# Side-chain preferences of a nanobody designed against a YlxR family protein

The nanobody covers two helical patches and an adjoining proline-rich stretch on its target, a YlxR family protein from Actinomycetes. Nothing here was tested at the bench: all structures and effects on binding are model predictions.

Target sequence: MAHRPESPVRPDDVPSPGPVRTCIGCRARVTKSELLRVTAGSGPDGRPAVVPDPDGTAPGRGAHLHPTTGCYDLAVRRKAFSRALRISPGAGGVSSAPVGEYVASRAAAAPHEPSDPTDPLNRDWSNSS

Starting nanobody sequence: QVQLQESGGGLVQAGGSLRLSCAASRSDGDMFVYNWYRQPPGMQRELVATIFSTGSIVYADSVKGRFTISRDRARNTVYLQMNSLKPEDTGVYYCNAVLHILRRGKEESYWGQGTQVTVSS

Predicted complex (target, then binder):
Amino acid sequence: MAHRPESPVRPDDVPSPGPVRTCIGCRARVTKSELLRVTAGSGPDGRPAVVPDPDGTAPGRGAHLHPTTGCYDLAVRRKAFSRALRISPGAGGVSSAPVGEYVASRAAAAPHEPSDPTDPLNRDWSNSS
Amino acid sequence: QVQLQESGGGLVQAGGSLRLSCAASRSDGDMFVYNWYRQPPGMQRELVATIFSTGSIVYADSVKGRFTISRDRARNTVYLQMNSLKPEDTGVYYCNAVLHILRRGKEESYWGQGTQVTVSS
Repeated sequence: MAHRPESPVRPDDVPSPGPVRTCIGCRARVTKSELLRVTAGSGPDGRPAVVPDPDGTAPGRGAHLHPTTGCYDLAVRRKAFSRALRISPGAGGVSSAPVGEYVASRAAAAPHEPSDPTDPLNRDWSNSS
Repeated sequence: QVQLQESGGGLVQAGGSLRLSCAASRSDGDMFVYNWYRQPPGMQRELVATIFSTGSIVYADSVKGRFTISRDRARNTVYLQMNSLKPEDTGVYYCNAVLHILRRGKEESYWGQGTQVTVSS
């Protein structure tokens, strides 16, 4: 089999199998199956909240997020949940803590890139700086 | 750009306690998410605890009520207090700092070298 050139060949206009969505934290476009859907709902105390919808069955507008602590934190800092879900400001702010608990309580997310040079399990002994 | 140094691991009997420290080489202003992971012998690495940049905290179910994560911003250090230790808590514990900044377009992730925790029965 011929060796591919080293030039950057991206899967530019070739769609991934299945629907593609944007993570509201990191903005990457990936297959929907890699993302957690979140929706407006009720928290444990009955107050309005952003809640995880891992089965994708909740009615209404949804948003999608990598189920990782980094993407959750970024989504919170960017106020991405309120914006993507079109949550009324009159709710006095809406907690996303149920999503944070969900992403953190899952098993550790797979490394998002196998070549992360700072990850001890992937560490290149020449180490990045 | 950021180096993380774990310390505080060791050998302890079941029911005992240890406190792990993760010292960062410099402050990066309240923007980091800090995670503690552990890798048990022969198993995949798993998340133990997270402290988000906002100060919110989450624990894995297996350690909830026994472990406490905290952050000393003045010393650029994150701690993991581990109480009521069990043999299944044995593993290499890694500190991980995550920063997702728009100027690079991707997540930056920094890891310590790990510190061994061994809980004897």

Numbering is sequential along each chain, rather than by an antibody scheme. On the first patch, the binder's complementarity-determining regions (CDRs) meet target Thr69, Tyr72, Asp73, Leu74 and Arg77, with target Cys26 nearby. CDR2 and the framework cover the second, at target Glu101, Ala104 and Ala108. The framework and the end of CDR3 reach the stretch from target Thr118 to Leu121.

All mutations are in the binder. Each variant is made from and compared with the reference, the best design so far, which is initially the starting nanobody.

## 1. p.Phe52Ile, p.Ser53Asn and p.His100Asp

In CDR2, Phe52 packs against target Thr69, Tyr72 and Asp73, and Ser53 hydrogen-bonds to that aspartate. His100 in CDR3 rests on target Cys26 and Leu74. By the model's reckoning, the variant is a far weaker binder than the reference. It has no reliable pose. Removing two rings while disturbing a hydrogen-bonding site may be too much, although the individual costs are unknown.

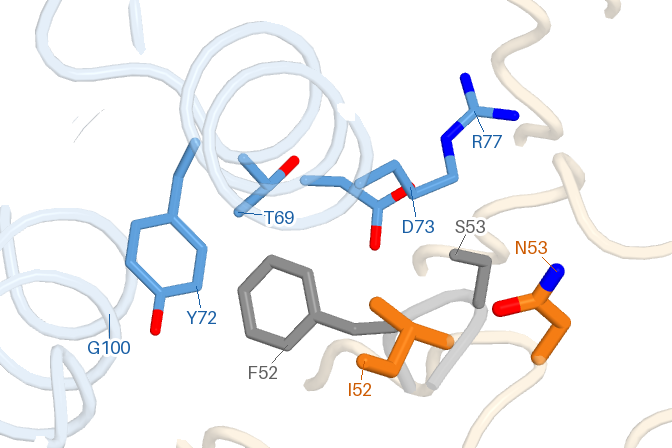
p.Phe52Ile and p.Ser53Asn overlaid on the reference pose near target Tyr72 and Asp73, with old side chains gray, new ones orange and target residues blue. The close-ups each come from a single predicted structure, whose polar contacts are dashed; some don't hold up in repeat predictions, and the text doesn't count them.

## 2. p.Asn35Asp, p.Ser53Asp and p.Ser109Asn

Asn35 in CDR1 grazes target Thr69, Ser53 bonds to target Asp73, and Ser109 in CDR3 forms a backbone hydrogen bond with target Thr118. The variant is likely to bind far less avidly than the reference. The model cannot place it with confidence. Plausibly, the small serine suits position 53, whereas aspartate there would face another negative charge.

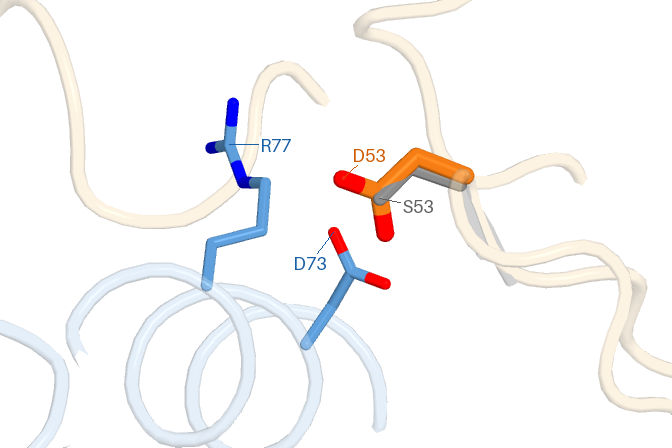
p.Ser53Asp overlaid on the reference pose, with target Asp73 and Arg77.

## 3. p.Val58Ile and p.Ile101Ser

Val58 in CDR2 lies against target Glu101 and Ala104, while Ile101 in CDR3 has no lasting target contact. Against the reference, the pair likely wins on binding, and both mutations are carried forward. Ile58 packs on target Gly100 and Glu101, and Ser101 stays free. The pose shifts, costing framework Arg45 its salt bridge to target Asp119, and both Arg45 and Gln39 their packing on target Leu121. These contacts do not readily explain the gain.

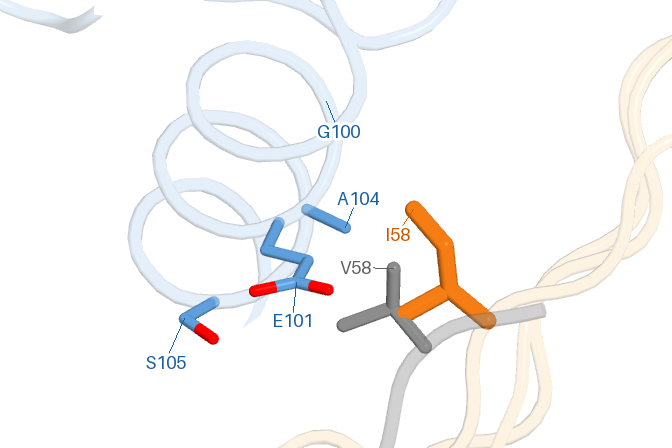
p.Val58Ile beside target Gly100, Glu101 and Ala104.

## 4. p.Asp30Ser and p.Thr54Asn

Asp30 in CDR1 makes a backbone hydrogen bond with target Arg77, and Thr54 in CDR2 brushes target Asp73, Val76 and Arg77. The model rates this variant a much weaker binder than the reference and finds no dependable pose. The pair removes a negative charge near the arginine and a methyl group near the valine, either of which could matter.

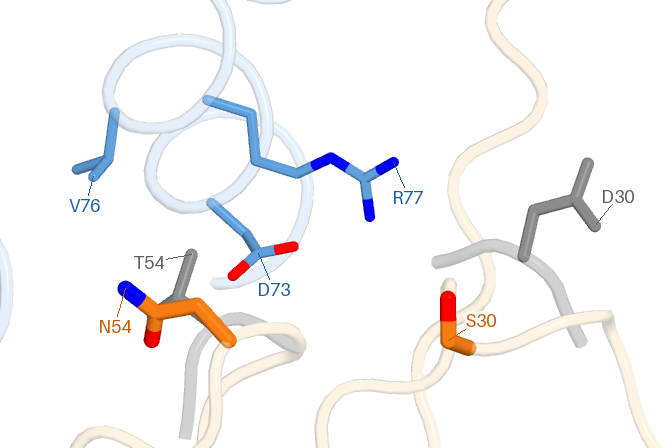
p.Thr54Asn and p.Asp30Ser overlaid on the reference pose near target Val76 and Arg77.

## 5. p.Met31Asp, p.Ser56Leu and p.Ser109Asn

Met31 in CDR1 lightly touches target Asp73 and Arg77, Ser56 in CDR2 has no steady partner, and Ser109 now skims target His112. The variant is expected to bind much less avidly than the reference. Yet in its shifted pose, Asp31 forms a salt bridge with target Arg77, Leu56 packs on target Tyr72, and Asn109 makes a backbone hydrogen bond with target Thr118. Framework contacts also return, including the Arg45 salt bridge. The added contacts leave the loss unexplained.

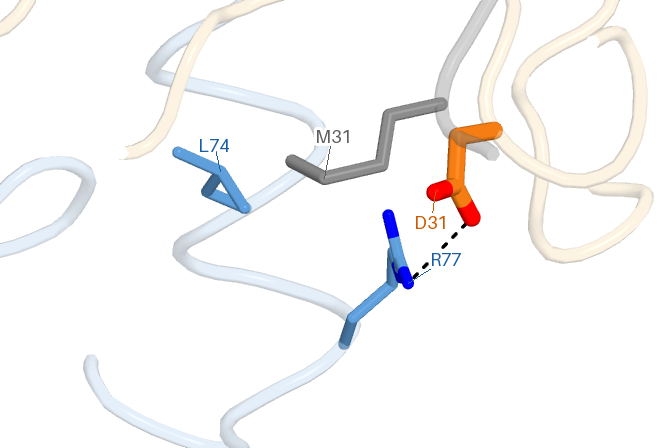
p.Met31Asp beside target Leu74 and Arg77.

## 6. p.Thr54His and p.Gly105Trp

Thr54 sits at the edge of target Asp73, Val76 and Arg77, and Gly105 in CDR3 just reaches target Cys26. Against the reference, the pair likely loses on binding. His54 packs on target Val76, but Trp105 finds no stable partner. Giving up a flexible glycine for an unused aromatic ring may strain the loop, though histidine could also be responsible.

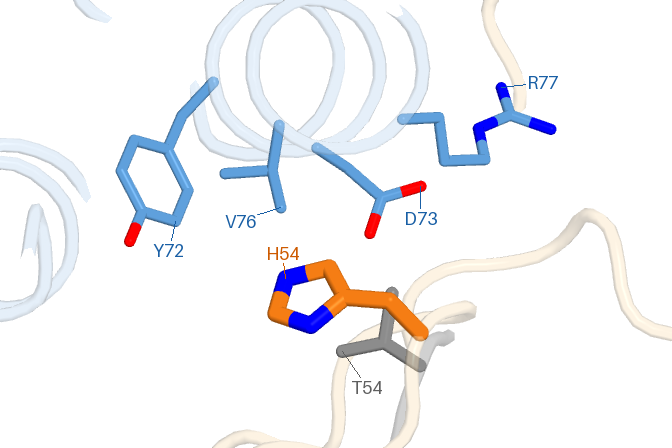
p.Thr54His among target Tyr72, Asp73, Val76 and Arg77.

## 7. p.Phe52Tyr and p.Val98Leu

Phe52 packs on target Thr69, Tyr72 and Asp73, while Val98 in CDR3 grazes target Thr69 and Gly70. In the model, this is a far weaker binder than the reference. Its placement is uncertain. Both side chains grow, by a hydroxyl and a methylene respectively, and the fit against this helix may leave little room.

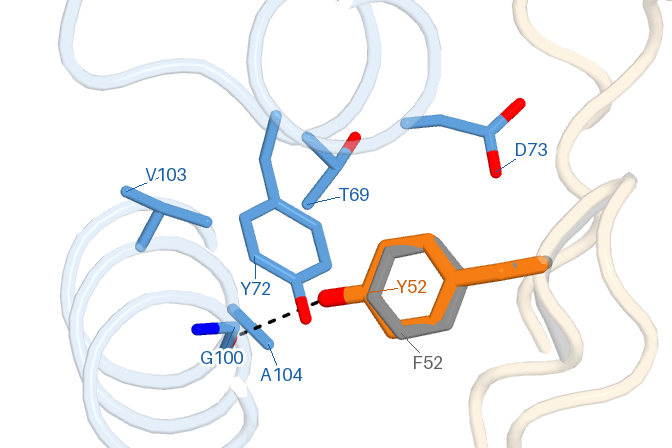
p.Phe52Tyr with target Thr69, Tyr72, Asp73 and Gly100.

## 8. p.Ser53Tyr, p.His100Tyr and p.Glu107Gln

Ser53 hydrogen-bonds to target Asp73 and Arg77, and His100 packs on target Cys26 and Leu74. Glu107 in CDR3 lies against target Thr68 and hydrogen-bonds to it and to the backbone of target Cys71. The variant is likely to bind far less avidly than the reference. No convincing pose emerges. The tyrosines may crowd their sites, and glutamine lacks a charge that could suit the start of the target helix, where backbone NH groups are typically exposed.

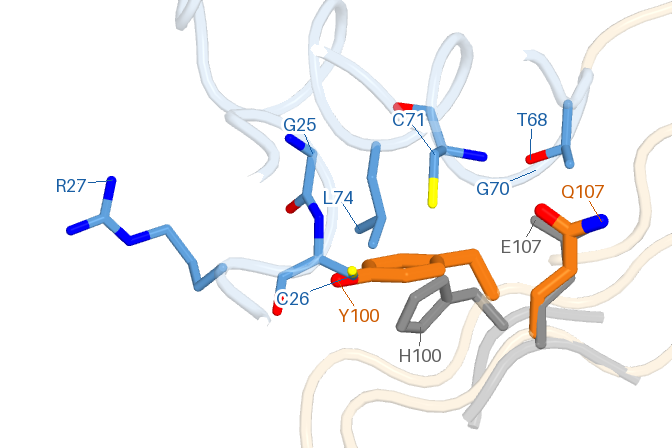
p.His100Tyr and p.Glu107Gln overlaid on the reference pose near target Cys26, Thr68, Cys71 and Leu74.

## 9. p.Asp30His and p.Val33Ala

Within CDR1, Asp30 has its backbone hydrogen bond with target Arg77, and Val33 packs on target Asp73. Against the reference, the pair likely loses heavily on binding. The model settles on no pose. Alanine may leave a gap over the helix, while histidine removes an acid near the arginine.

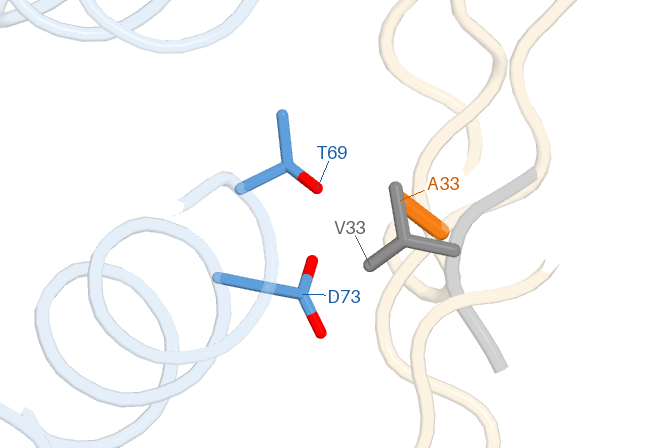
p.Val33Ala overlaid on the reference pose, with target Thr69 and Asp73.

## 10. p.Met31Trp, p.Phe52Met and p.Ile58Asn

Met31 brushes target Asp73 and Arg77, Phe52 covers target Thr69, Tyr72 and Asp73, and Ile58 packs on target Gly100 and Glu101. By the model's reckoning, the variant binds far more weakly than the reference. It cannot be positioned reliably. Methionine lacks the flat ring of phenylalanine, asparagine makes a packing site polar, and tryptophan adds bulk, so several causes are possible.

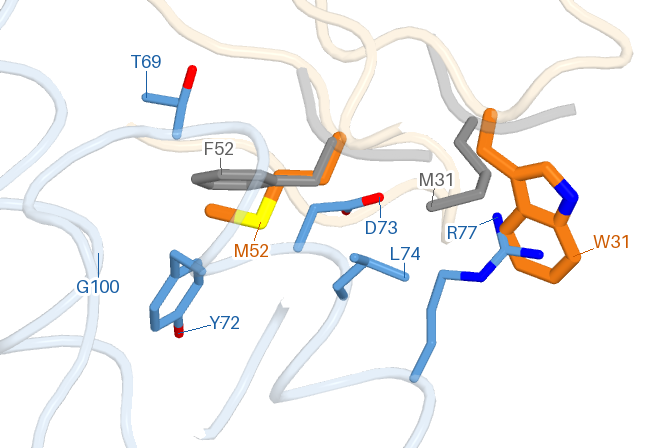
p.Met31Trp and p.Phe52Met overlaid on the reference pose near target Tyr72, Asp73 and Arg77.

## 11. p.Asn35Asp and p.Glu107Asp

Asn35 makes only glancing contact with target Thr69, whereas Glu107 hydrogen-bonds to target Thr68 and the Cys71 backbone. The variant is predicted to bind far less avidly than the reference. A trustworthy pose is lacking. Suspicion falls on p.Asn35Asp, shared with variant 2, which may bury a charge, but the acid at position 107 also has a shorter reach.

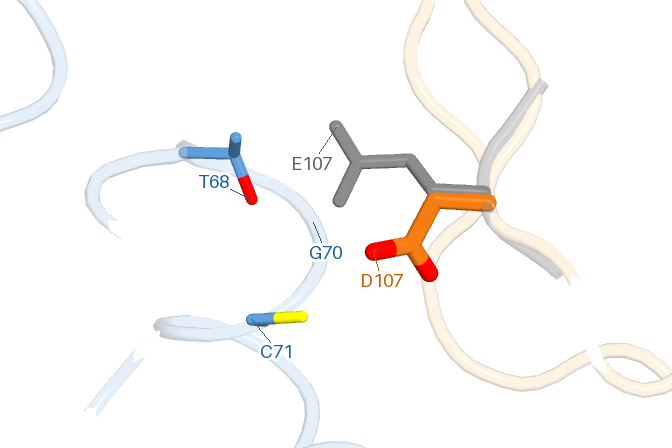
p.Glu107Asp overlaid on the reference pose near target Thr68, Gly70 and Cys71.

## 12. p.Phe52Trp and p.Thr54Arg

Phe52 rests on target Thr69, Tyr72 and Asp73, with Thr54 lightly touching target Asp73, Val76 and Arg77. Against the reference, the pair likely loses by a wide margin. The binding geometry is unresolved. Tryptophan may not fit a site shaped to phenylalanine, and Arg54 would bring positive charge close to target Arg77.

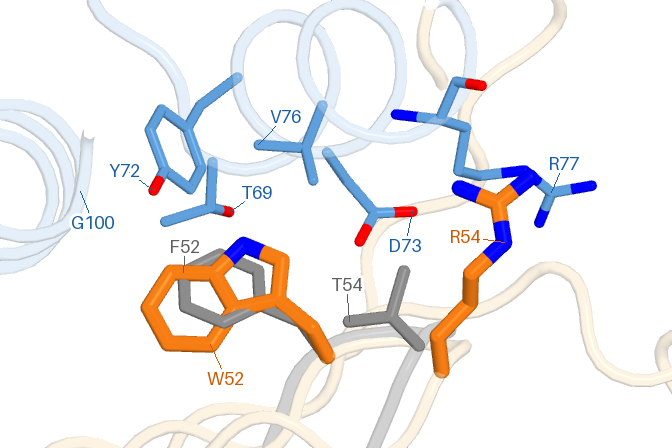
p.Phe52Trp and p.Thr54Arg overlaid on the reference pose near target Tyr72, Val76 and Arg77.

## 13. p.Leu99Arg, p.Glu107Asp and p.Ser109Asn

In CDR3, Leu99 has no steady target contact, Glu107 bonds to target Thr68 and Cys71, and Ser109 grazes target His112. The model makes this a stronger binder than the reference, and all three mutations are carried forward. Arg99 remains unpaired, Asp107 only skims target Thr68 and Gly70, and Asn109 hydrogen-bonds to target His112. A shift in pose restores framework contacts: Arg45 with target Asp119 and Leu121, and Tyr94 with target Pro120. These may help, although similar gains did not rescue variant 5. The tolerance of Asp107 here points further to Asp35 as the problem in variant 11.

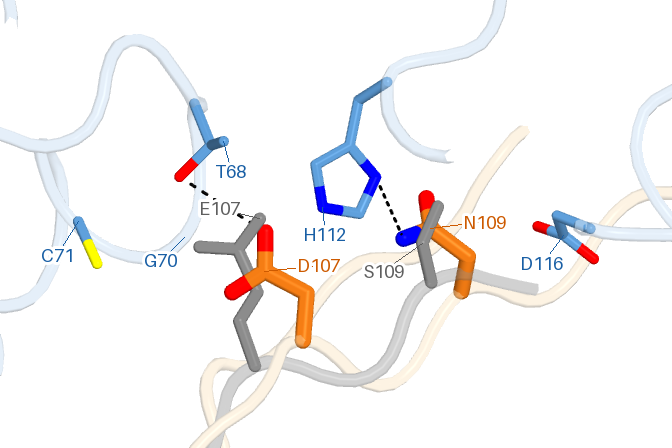
p.Glu107Asp and p.Ser109Asn with target Thr68, Gly70 and His112.

## 14. p.Asp30Ile and p.Met31Pro

Asp30 now just touches target Arg77, and Met31 packs against it. The variant is likely to bind much less avidly than the reference. The model offers no credible pose. Isoleucine removes the charge near the arginine, and proline may both lose the packing and distort CDR1.

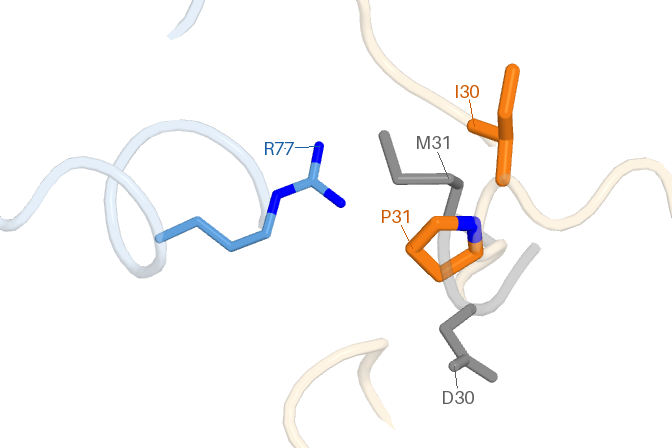
p.Met31Pro and p.Asp30Ile overlaid on the reference pose beside target Arg77.

## 15. p.Ile58Val and p.Arg104Leu

Ile58 packs on target Glu101, and Arg104 in CDR3 has no persistent target contact. Against the reference, the pair likely wins on binding, and both mutations are carried forward. The restored Val58 packs on target Glu101 and Ala104, while Leu104 stays free. Elsewhere, Asp107 gains a hydrogen bond to the backbone of target Gly70. Better seating of CDR2 or CDR3 could explain the gain. The return to valine also cautions against crediting isoleucine for variant 3.

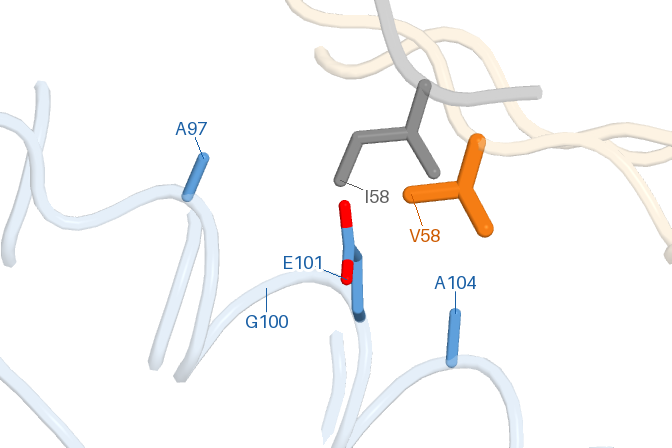
p.Ile58Val beside target Gly100, Glu101 and Ala104.

## 16. p.Asp28Ser, p.Asp30Ser and p.Thr54Asn

Asp28 in CDR1 has no steady partner, Asp30 brushes target Arg77, and Thr54 now packs on target Val76 and Arg77. The variant is computed to be a far weaker binder than the reference. It has no well-defined pose. As in variant 4, reduced negative charge or altered packing around the arginine may be responsible.

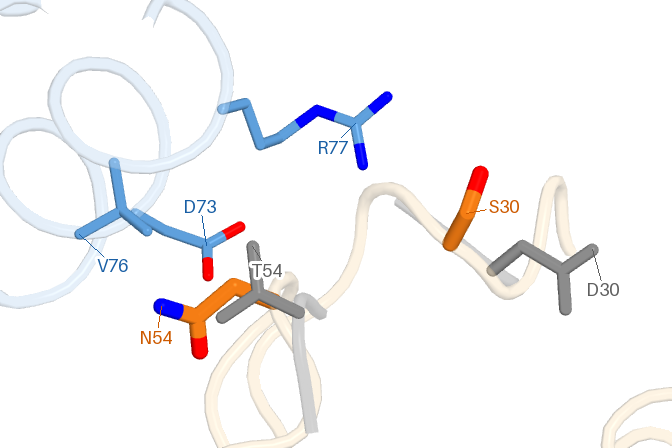
p.Thr54Asn and p.Asp30Ser overlaid on the reference pose with target Asp73, Val76 and Arg77.

## 17. p.Asp30Ser, p.Met31Asp and p.Thr54Asn

All three original residues meet target Arg77: Asp30 lightly, Met31 and Thr54 by packing, with Thr54 also on target Val76. The variant is expected to bind far less avidly than the reference. It adopts a different pose, in which Ser30 has no stable contact, Asp31 grazes target Glu101 and Asn54 packs on target Pro44. Moving the acid along by one position apparently cannot preserve the original fit in this combination.

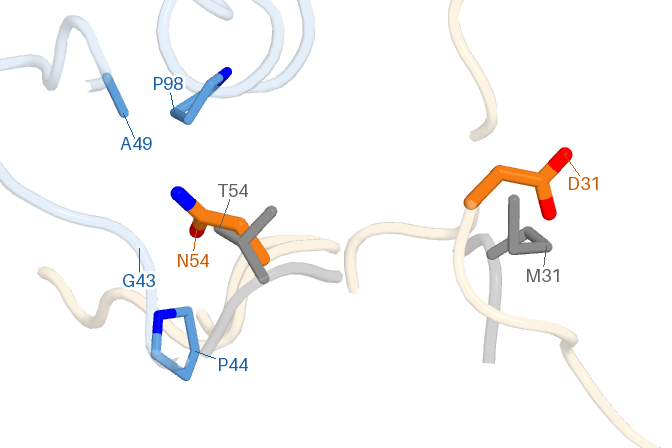
p.Thr54Asn and p.Met31Asp near target Gly43, Pro44, Ala49 and Pro98, with the reference overlaid on the new pose.

## What the target wants from a binder

Variant 15 is the best design overall, with a confidently modelled interface and far better predicted binding than the start. Its net mutations all lie in CDR3: p.Leu99Arg, p.Ile101Ser, p.Arg104Leu, p.Glu107Asp and p.Ser109Asn.

Final nanobody sequence: QVQLQESGGGLVQAGGSLRLSCAASRSDGDMFVYNWYRQPPGMQRELVATIFSTGSIVYADSVKGRFTISRDRARNTVYLQMNSLKPEDTGVYYCNAVRHSLRLGKDENYWGQGTQVTVSS

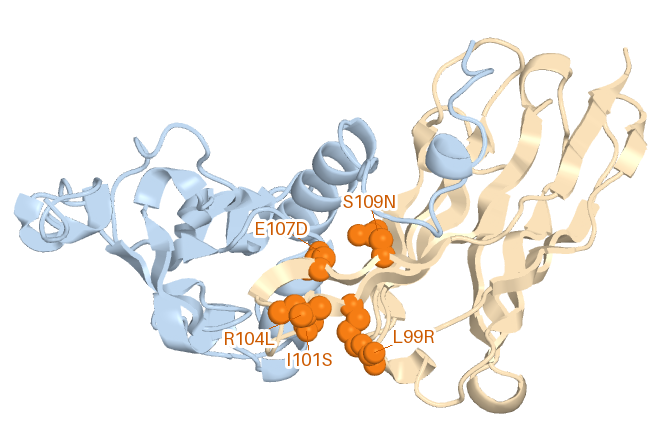
The whole final complex, with the target pale blue, the binder pale orange and side chains that differ from the start as orange spheres.

The predictions favor preserving the fit to the helix spanning target Thr69 to Arg77. The binder uses a phenyl ring at position 52 against target Tyr72, a small hydroxyl at 53 for target Asp73 and Arg77, and packing from Met31, Val33 and Thr54. His100 and Leu102 cover target Cys26, and an acid at binder position 107 meets the backbone at the start of the helix.

On the second patch, the predictions favor a branched aliphatic residue at binder position 58, alongside framework Tyr37 and Leu47. At the proline-rich stretch, the binder's Arg45 pairs with target Asp119, its Tyr94 and Trp111 pack on target Pro120, and its Gln113 hydrogen-bonds to target Arg123. These framework residues were never varied.

Every predicted improvement includes a change at a CDR3 position without steady target contact (99, 101 or 104), making these reasonable places to explore. The predictions disfavor adding an acid at binder position 35 or replacing its Asp30, Met31, Phe52, Ser53, Thr54 or His100. Because mutations always came in groups, these preferences are inferences, and an added contact alone does not ensure better predicted binding.